Q: The target is the KH-like domain of the GTPase Der from Coxiella burnetii: QELTTGQLTRALEKAVAEHEPPLVKGRRIRLRYAHLGARHPLTIVVHGKQTKSLPQSYSRYLANYFRKTFNFIGVPVHIKLKTDP

The starting antibody Fv is: VH: EVQLVQSGAEVKKPGASVKVSCKASGYTFTSFDMHWVRQAPGQGLEWIGGIVIFFDKTKYRQKFQGRVTMTADTSTSTVYMELSSLRSEDTAVYYCAREVESEGFGTTNYTLGVWGQGTLVTVSS VL: DVQVTQSPSSLSASVGDRVTITCRSSQSLSLGSYGDALSWYLHKPGKAPQLLIYEGSNRASGVPDRFSGSGSGTDFTLTISSLQPEDFATYYCMQGWSFPLTFGQGTKVEIK

Predicted structure:
């Protein structure tokens, strides 16, 4: 299984296409790219705009999306959100 | 200031249905999952299921599959749990509970942080 | 399904006693550097359950220092260092690893 920035970002793009993040204060929360942060526990870092306003249920959706997409059976998956400067 | 306030006690006959409400306040209702847990007399805590309010998606413990429905009304910030085909063993106190806020902003593990006061449902002939 | 088993099922203790309750999981609950997917709850009749410990060892907000959680992987312990009158209650562990979420059978702590 591949955990490159490209693979993770393509999975993120598909996850967003299936369910868009909400608008906050009239602006869409934008999730731009994802990369591996750690393997133990598996942590995927997602960069974007206004990420601190992302609903926790949405972040859990992303974690589950990555788990299913990359077949991480029995593995906890954590999402860390970063707001771009 | 996060609060979960549940509807009042209910008395039902076997075969009936009950719908318990859980009104949330003090936080962004759609951002957190809600769970339902019950305790029958003399028994421990039993997870019934949960709802991902943002996506309107549910998961139920298999023994309740087909008898339980969980819904959310975002306009009133209220979650409902309906249990049908009631039996005497469904007599219990039913609690709603909101997951804790996670610093990781999204994890696959679960913890039940804030709980409602409980709703006694009594099923008797 | 992941199962958790508590021991003992009940105990009698006096104010000031050190109390230890164990919880064992049928599989590892390790989250690595984030701790473990195990939480502890206090429950008194007529009241809502109260979260005491989350992620294995972190005290929830407002929980007194006398409560501590320890252990990792499959074996977990709740310790009450000096039992107070308000601590007579039933205690539950819960695994938060996967659905269905499951609780231990409970440990009733009674006044001696």
């Amino acid at each position: 299984q591949e955990l490159t920035t490209g693979q993770l970002t393509r999975a993120l793009e598909k996850a967003v296409a299936e369910h868009e993040p909400p608008l906050v204060k009239g602006r869409r929360i934008r999730l731009r790219y994802a990369h591996l942060g750690a393997r133990h526990p598996l942590t995927i870092v997602v960069h974007g705009k206004q990420t601190k306003s992302l609903p926790q249920s949405y972040s859990r959706y992303l974690a589950n999306y990555f788990r299913k997409t990359f077949n991480f059976i029995g593995v906890p998956v954590h999402i860390k959100l970063k707001t771009d400067p | 200031e996060v609060q979960l306030v549940q509807s009042g006690a209910e008395v039902k006959k076997p075969g009936a249905s009950v719908k318990v409400s859980c009104k949330a306040s003090g936080y962004t209702f759609t951002s957190f999952d809600m769970h339902w847990v019950r305790q029958a007399p003399g028994q421990g805590l039993e997870w019934i299921g949960g709802i991902v309010i943002f996506f309107d998606k549910t998961k139920y413990r298999q023994k309740f599959q087909g008898r339980v429905t969980m819904t959310a009304d975002t306009s009133t910030s209220t979650v409902y749990m309906e249990l049908s085909s009631l039996r005497s063993e469904d007599t219990a106190v039913y609690y709603c509970a909101r997951e804790v806020e996670s610093e990781g902003f999204g994890t696959t593990n679960y913890t039940l942080g804030v709980w409602g006061q409980g709703t006694l449902v009594t099923v008797s002939s | 399904d992941v199962q958790v088993t508590q021991s003992p099922s009940s105990l009698s203790a006096s104010v000031g006693d050190r109390v230890t309750i164990t919880c064992r999981s049928s599989q590892s609950l390790s989250l690595g550097s984030y701790g473990d997917a195990l939480s502890w709850y206090l429950h008194k009749p007529g009241k809502a359950p109260q979260l005491l410990i989350y992620e294995g060892s972190n005290r929830a907000s407002g929980v007194p220092d006398r409560f501590s959680g320890s252990g990792s992987g499959t074996d977990f312990t709740l310790t009450i260092s000096s039992l107070q009158p308000e601590d007579f209650a039933t205690y539950y562990c819960m695994q938060g690893w996967s659905f269905p979420l499951t609780f231990g059978q409970g440990t009733k702590v009674e006044i001696k």

Where do they meet?

A: The heavy chain covers the target's helix around Gln56 and Arg60, and its CDR-H3 loop follows target residues Val77 to Ile79. The light chain meets target Pro41, Pro76 and His78. Numbering is sequential along each chain; antibody residues are marked heavy or light, and all others are the target's. Every structure and outcome here is computed, and none is measured.

Q: Round one is heavy Thr108Val + Asn109Gly. The threonine hydrogen-bonds to Arg67 and Val77, and the asparagine's backbone to Arg60. What would you expect this to do to binding?

A: It is predicted to weaken it, so the start remains the current lead. The variant cannot be placed reliably on the target, leaving no contacts to explain why.

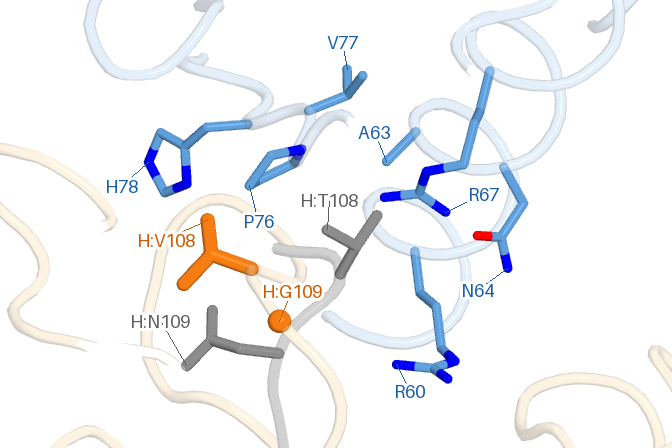
Heavy Thr108Val + Asn109Gly near Arg60, Arg67 and Val77, with old side chains gray, new ones orange and target residues blue. In every panel, a dashed line is a polar contact in that particular model; the text follows the consensus of the predictions, so the two can differ.

Q: Light Tyr34 rests against Pro41 and His78. Does light Tyr34His lose predicted affinity?

A: No, predicted affinity is about preserved, and the lead is unchanged. Histidine keeps both contacts and hydrogen-bonds to His78, though heavy Thr108 loses some contact with Val77. One flat ring can apparently replace another.

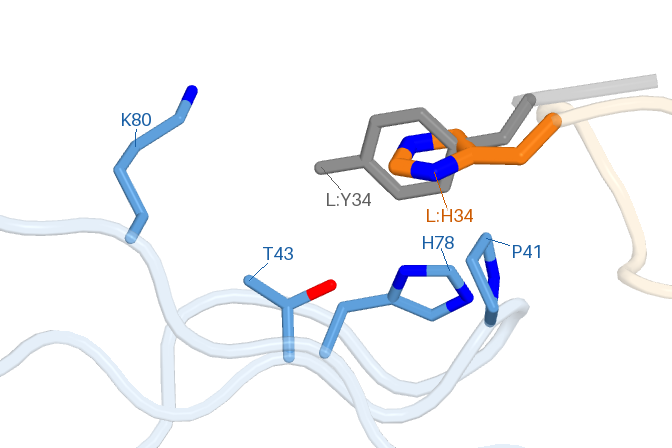
Light Tyr34His beside target Pro41 and His78.

Q: Heavy Gly106 shares a backbone hydrogen bond with Ile79. How is binding affected by heavy Gly106Ile?

A: Positively, in the prediction, and this becomes the current lead. Isoleucine trades that bond for packing against Pro41, Pro76, Val77 and His78, while neighboring loop contacts rearrange. It probably covers a largely nonpolar patch that glycine cannot.

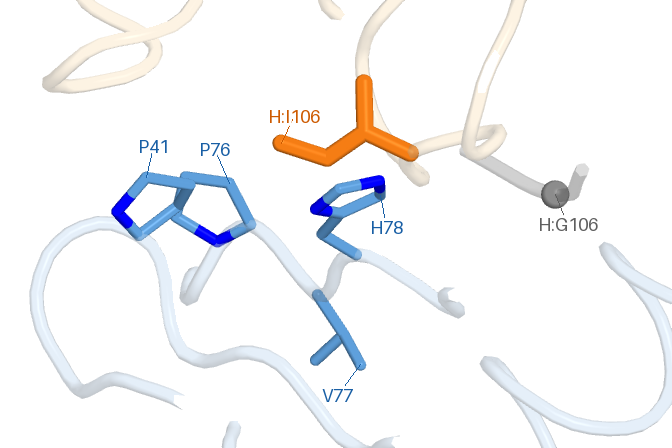
Heavy Gly106Ile near target Pro41, Pro76 and His78, with the old binder laid onto the new pose.

Q: Light Ser30 only grazes Pro76. Would one expect light Ser30Asp to bind less well than the current lead?

A: No, comparable binding is expected, and the mutation is not kept. Aspartate hydrogen-bonds to His40, but some heavy-chain packing is lost, perhaps offsetting that gain.

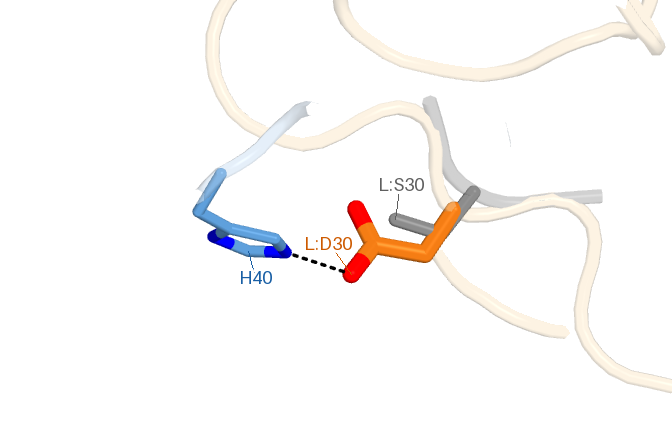
Light Ser30Asp beside target His40.

Q: Heavy Ile106 covers the patch around Pro41 and Pro76. Should heavy Ile106Arg be considered a predicted gain-of-binding variant?

A: No, it is predicted to lose binding. Arginine touches and hydrogen-bonds to His78 but abandons both prolines and Val77, which likely suit a nonpolar side chain better.

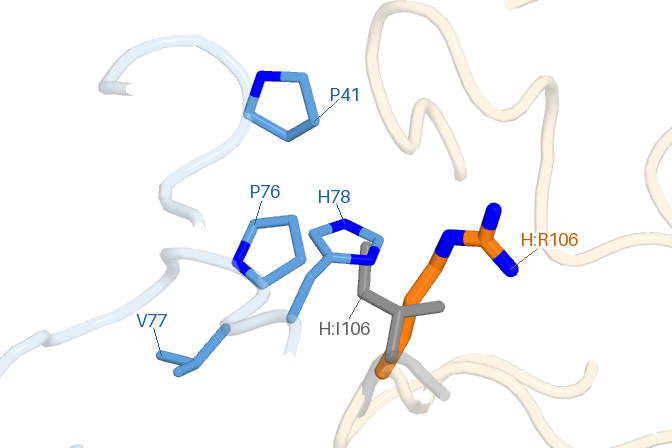
Heavy Ile106Arg near target Pro41, Pro76, Val77 and His78.

Q: Heavy Val100 bonds through its backbone to Gln56. Heavy Phe105 does so to Ile79 and lies against Gln56, Ser59 and Arg60. What would you expect from heavy Val100Lys + Phe105Val?

A: Stronger binding is expected, and both carry forward. Lysine keeps the backbone bond, the new valine moves to His78, and heavy Ile106 takes over the Ile79 bond. The loop may fit better, but neither mutation can be credited alone.

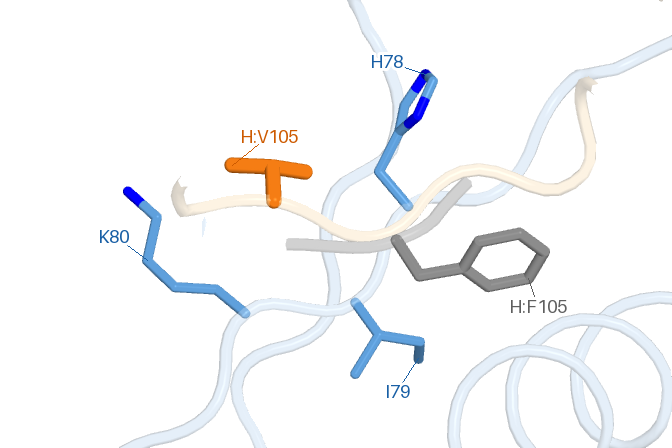
Heavy Phe105Val near target His78, Ile79 and Lys80, with the old binder laid onto the new pose.

Q: Heavy Ser102 hydrogen-bonds to Gln56 through both backbone and side chain. Does heavy Ser102Gln lose modelled affinity?

A: No, it gains predicted affinity and becomes the current lead. Glutamine keeps the backbone bond and lies against Gln56, so its larger surface may outweigh the lost hydroxyl bond.

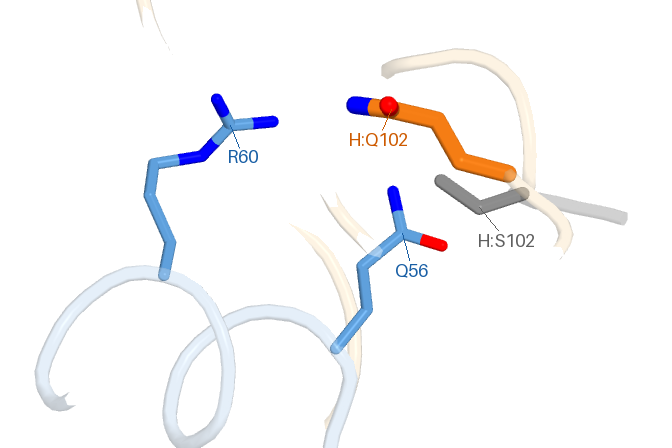
Heavy Ser102Gln beside target Gln56 and Arg60.

Q: Heavy Ser31 touches Pro55 and makes backbone bonds to Gln56 and Ser57. Light Tyr34 now hydrogen-bonds to His78 as well as packing there. How is binding affected by heavy Ser31His + light Tyr34His?

A: Negatively, as modelled. Heavy His31 keeps serine's contacts, while light His34 lacks the His78 bond. That loss may matter, but the light mutation is neutral in round two, so the cause is uncertain.

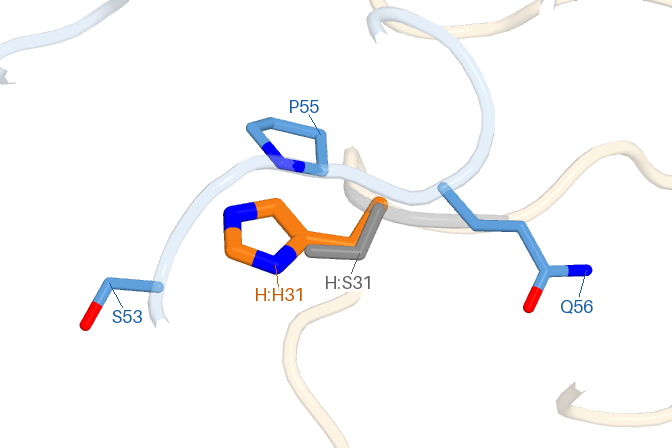
Heavy Ser31His near target Ser53, Pro55 and Gln56.

Q: In the current lead's model, heavy Val105 sits against Gln56, Ser59 and Arg60 and bonds to Ile79. Heavy Thr107 touches Ala63 and Arg67 and bonds to Val77. Would heavy Val105Trp + Thr107Tyr be expected to bind less well?

A: Yes, much weaker binding is predicted. Tryptophan shifts to Lys80 and Leu81, tyrosine to Gln56, Ser59 and Arg60, and their backbone pairing with Ile79 and Val77 disappears. Together the rings are probably too bulky.

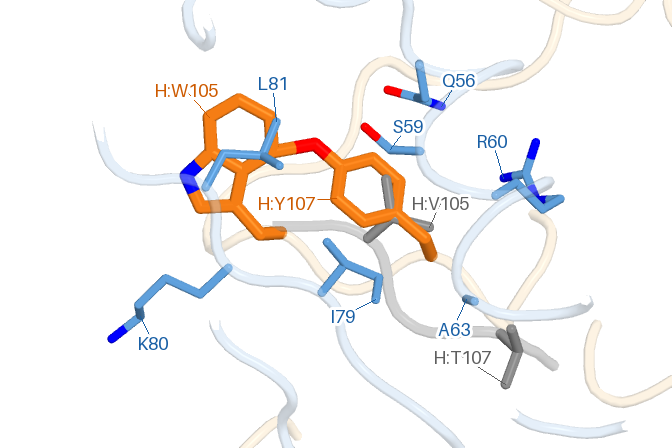
Heavy Val105Trp + Thr107Tyr near target Gln56, Ser59, Lys80 and Leu81.

Q: Heavy Glu99 forms a salt bridge with Arg60. Should heavy Glu99Gln count as a predicted gain-of-binding variant?

A: No, the predicted loss is large. Glutamine hardly reaches Arg60, and heavy Lys100 and heavy Gln102 each lose a Gln56 contact. Since glutamine has nearly glutamate's shape, the missing charge is the likely cause.

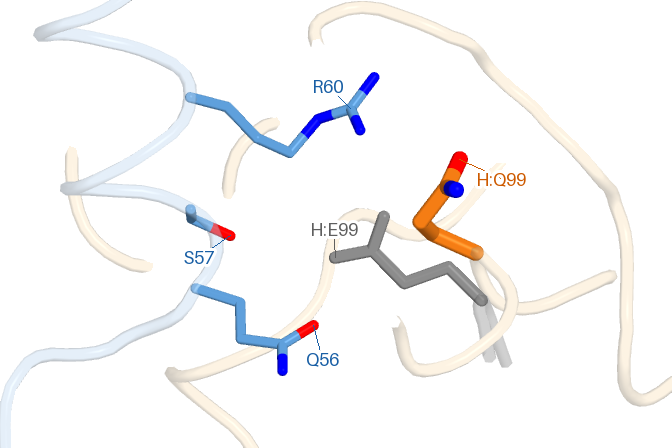
Heavy Glu99Gln near target Gln56, Ser57 and Arg60.

Q: Heavy Tyr110 leans on Arg60. What would you expect heavy Tyr110Trp to do to binding?

A: Weaken it, according to the prediction. Tryptophan still meets Arg60, but heavy Ser31 loses one bond to Ser57. The larger ring may nudge the interface out of alignment.

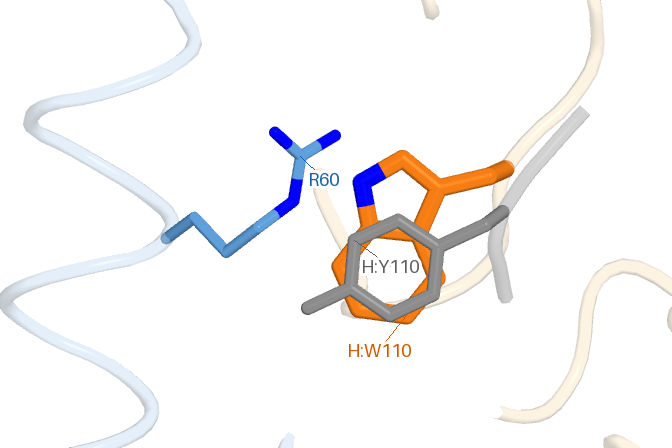
Heavy Tyr110Trp beside target Arg60.

Q: Light Tyr34 bridges Pro41 and His78. Does light Tyr34Leu lose predicted affinity?

A: Yes, computed affinity falls. Leucine touches His78 but loses the hydrogen bond and the Pro41 contact. Given the earlier tolerance of histidine, a flat, polar ring seems to fit better.

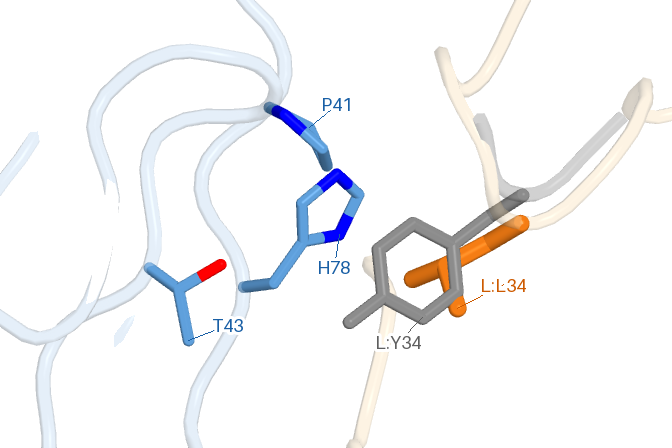
Light Tyr34Leu near target Pro41, Thr43 and His78.

Q: With that tyrosine bonded to His78, and heavy Val105 between the helix and Ile79, how is binding affected by heavy Val105Thr + light Tyr34Phe?

A: Negatively, by prediction. Threonine leaves the helix and Ile79 for His78, while phenylalanine keeps the ring contacts without the hydrogen bond. Either change could be responsible.

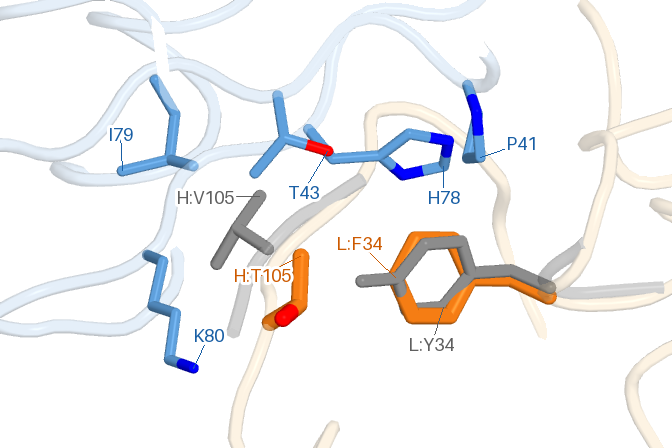
Heavy Val105Thr + light Tyr34Phe near target Pro41, His78 and Ile79, with the old binder laid onto the new pose.

Q: Heavy Lys100 contacts Gln56 only through its backbone. Would one expect heavy Lys100Glu to bind less well?

A: Yes, weaker binding is predicted. The backbone bond survives the charge reversal, so the contacts do not explain this result.

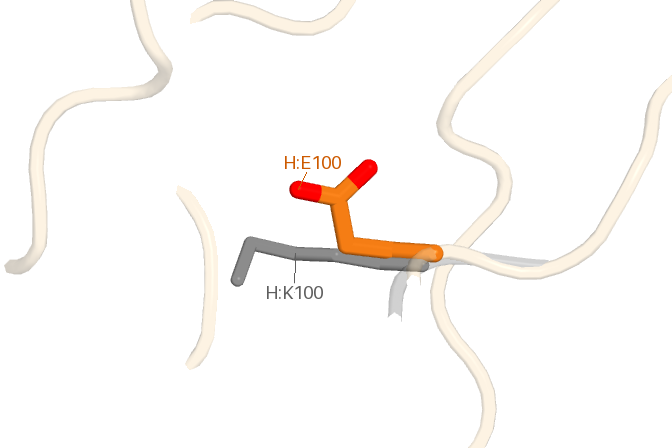
Heavy Lys100Glu, with no target residue close enough to draw.

Q: Heavy Val105 and heavy Tyr110 both press against Arg60. Should heavy Val105Gln + Tyr110Glu be considered a predicted gain-of-binding variant?

A: No, predicted binding drops sharply. Glutamate forms a salt bridge with Arg60 and glutamine keeps the Ile79 bond, but heavy positions 102 and 105 stop packing against Gln56. An added charge pair apparently cannot make up for the lost packing, though the two mutations' effects are not separated.

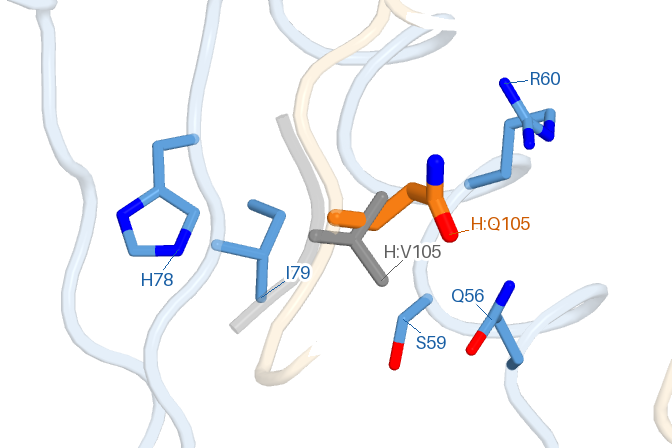
Heavy Val105Gln near target Gln56, Ser59, Arg60 and Ile79.

Q: Heavy Ser31 meets Pro55, Gln56 and Ser57, and heavy Asp33 hydrogen-bonds to Ser57. What would you expect from heavy Ser31Asn + Asp33Asn?

A: Much weaker binding is predicted. Heavy Asn31 loses the Gln56 bond, heavy Asn33 only brushes Ser57 and Arg60, and heavy Phe54 leaves Pro55. Despite new bonds elsewhere, the pair probably unsettles the fit at the start of the helix.

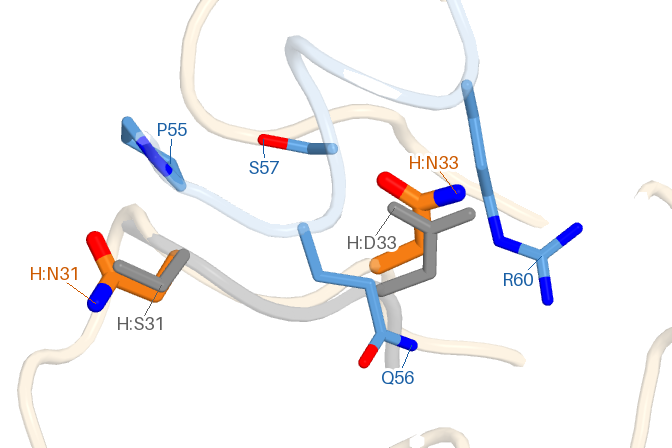
Heavy Ser31Asn + Asp33Asn near target Pro55, Gln56, Ser57 and Arg60.

Q: Which design ranks highest overall?

A: Heavy Val100Lys + Ser102Gln + Phe105Val + Gly106Ile, which has a confidently modelled interface and is predicted to bind far better than the start: VH: EVQLVQSGAEVKKPGASVKVSCKASGYTFTSFDMHWVRQAPGQGLEWIGGIVIFFDKTKYRQKFQGRVTMTADTSTSTVYMELSSLRSEDTAVYYCAREKEQEGVITTNYTLGVWGQGTLVTVSS VL: DVQVTQSPSSLSASVGDRVTITCRSSQSLSLGSYGDALSWYLHKPGKAPQLLIYEGSNRASGVPDRFSGSGSGTDFTLTISSLQPEDFATYYCMQGWSFPLTFGQGTKVEIK

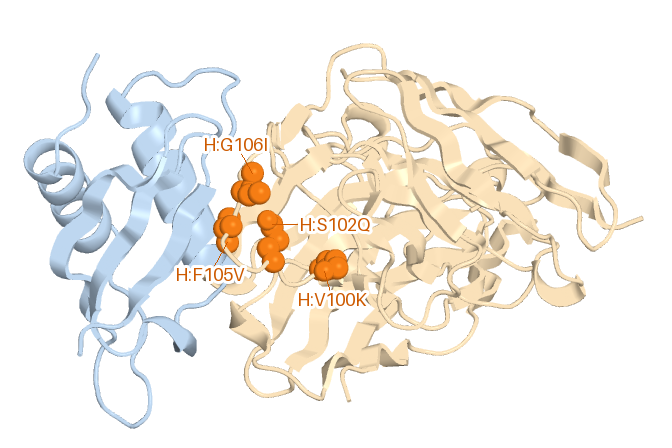
The final complex, with the target pale blue, the binder pale orange and side chains that differ from the start as orange spheres.

Q: What does this target want from a binder?

A: Around Arg60, the predictions favor a negative charge at heavy 99 and tyrosine at heavy 110. Gln56 and Ser57 are met by heavy Ser31, heavy Asp33 and heavy Gln102. Along Val77 to Ile79, the predictions favor nonpolar isoleucine at heavy 106, flanked by compact heavy Val105 and heavy Thr107, whose backbones pair with the target's. Light 34 suits a polar ring against Pro41 and His78. Heavy Phe54 and heavy Phe55 add aromatic packing around Tyr58, though no round tests them.

The predictions disfavor removing the charge at heavy 99, and placing glutamate at heavy 100, arginine at heavy 106, tryptophan at heavy 110 or leucine at light 34. They also disfavor paired large rings at heavy 105 and 107, and paired asparagines at heavy 31 and 33.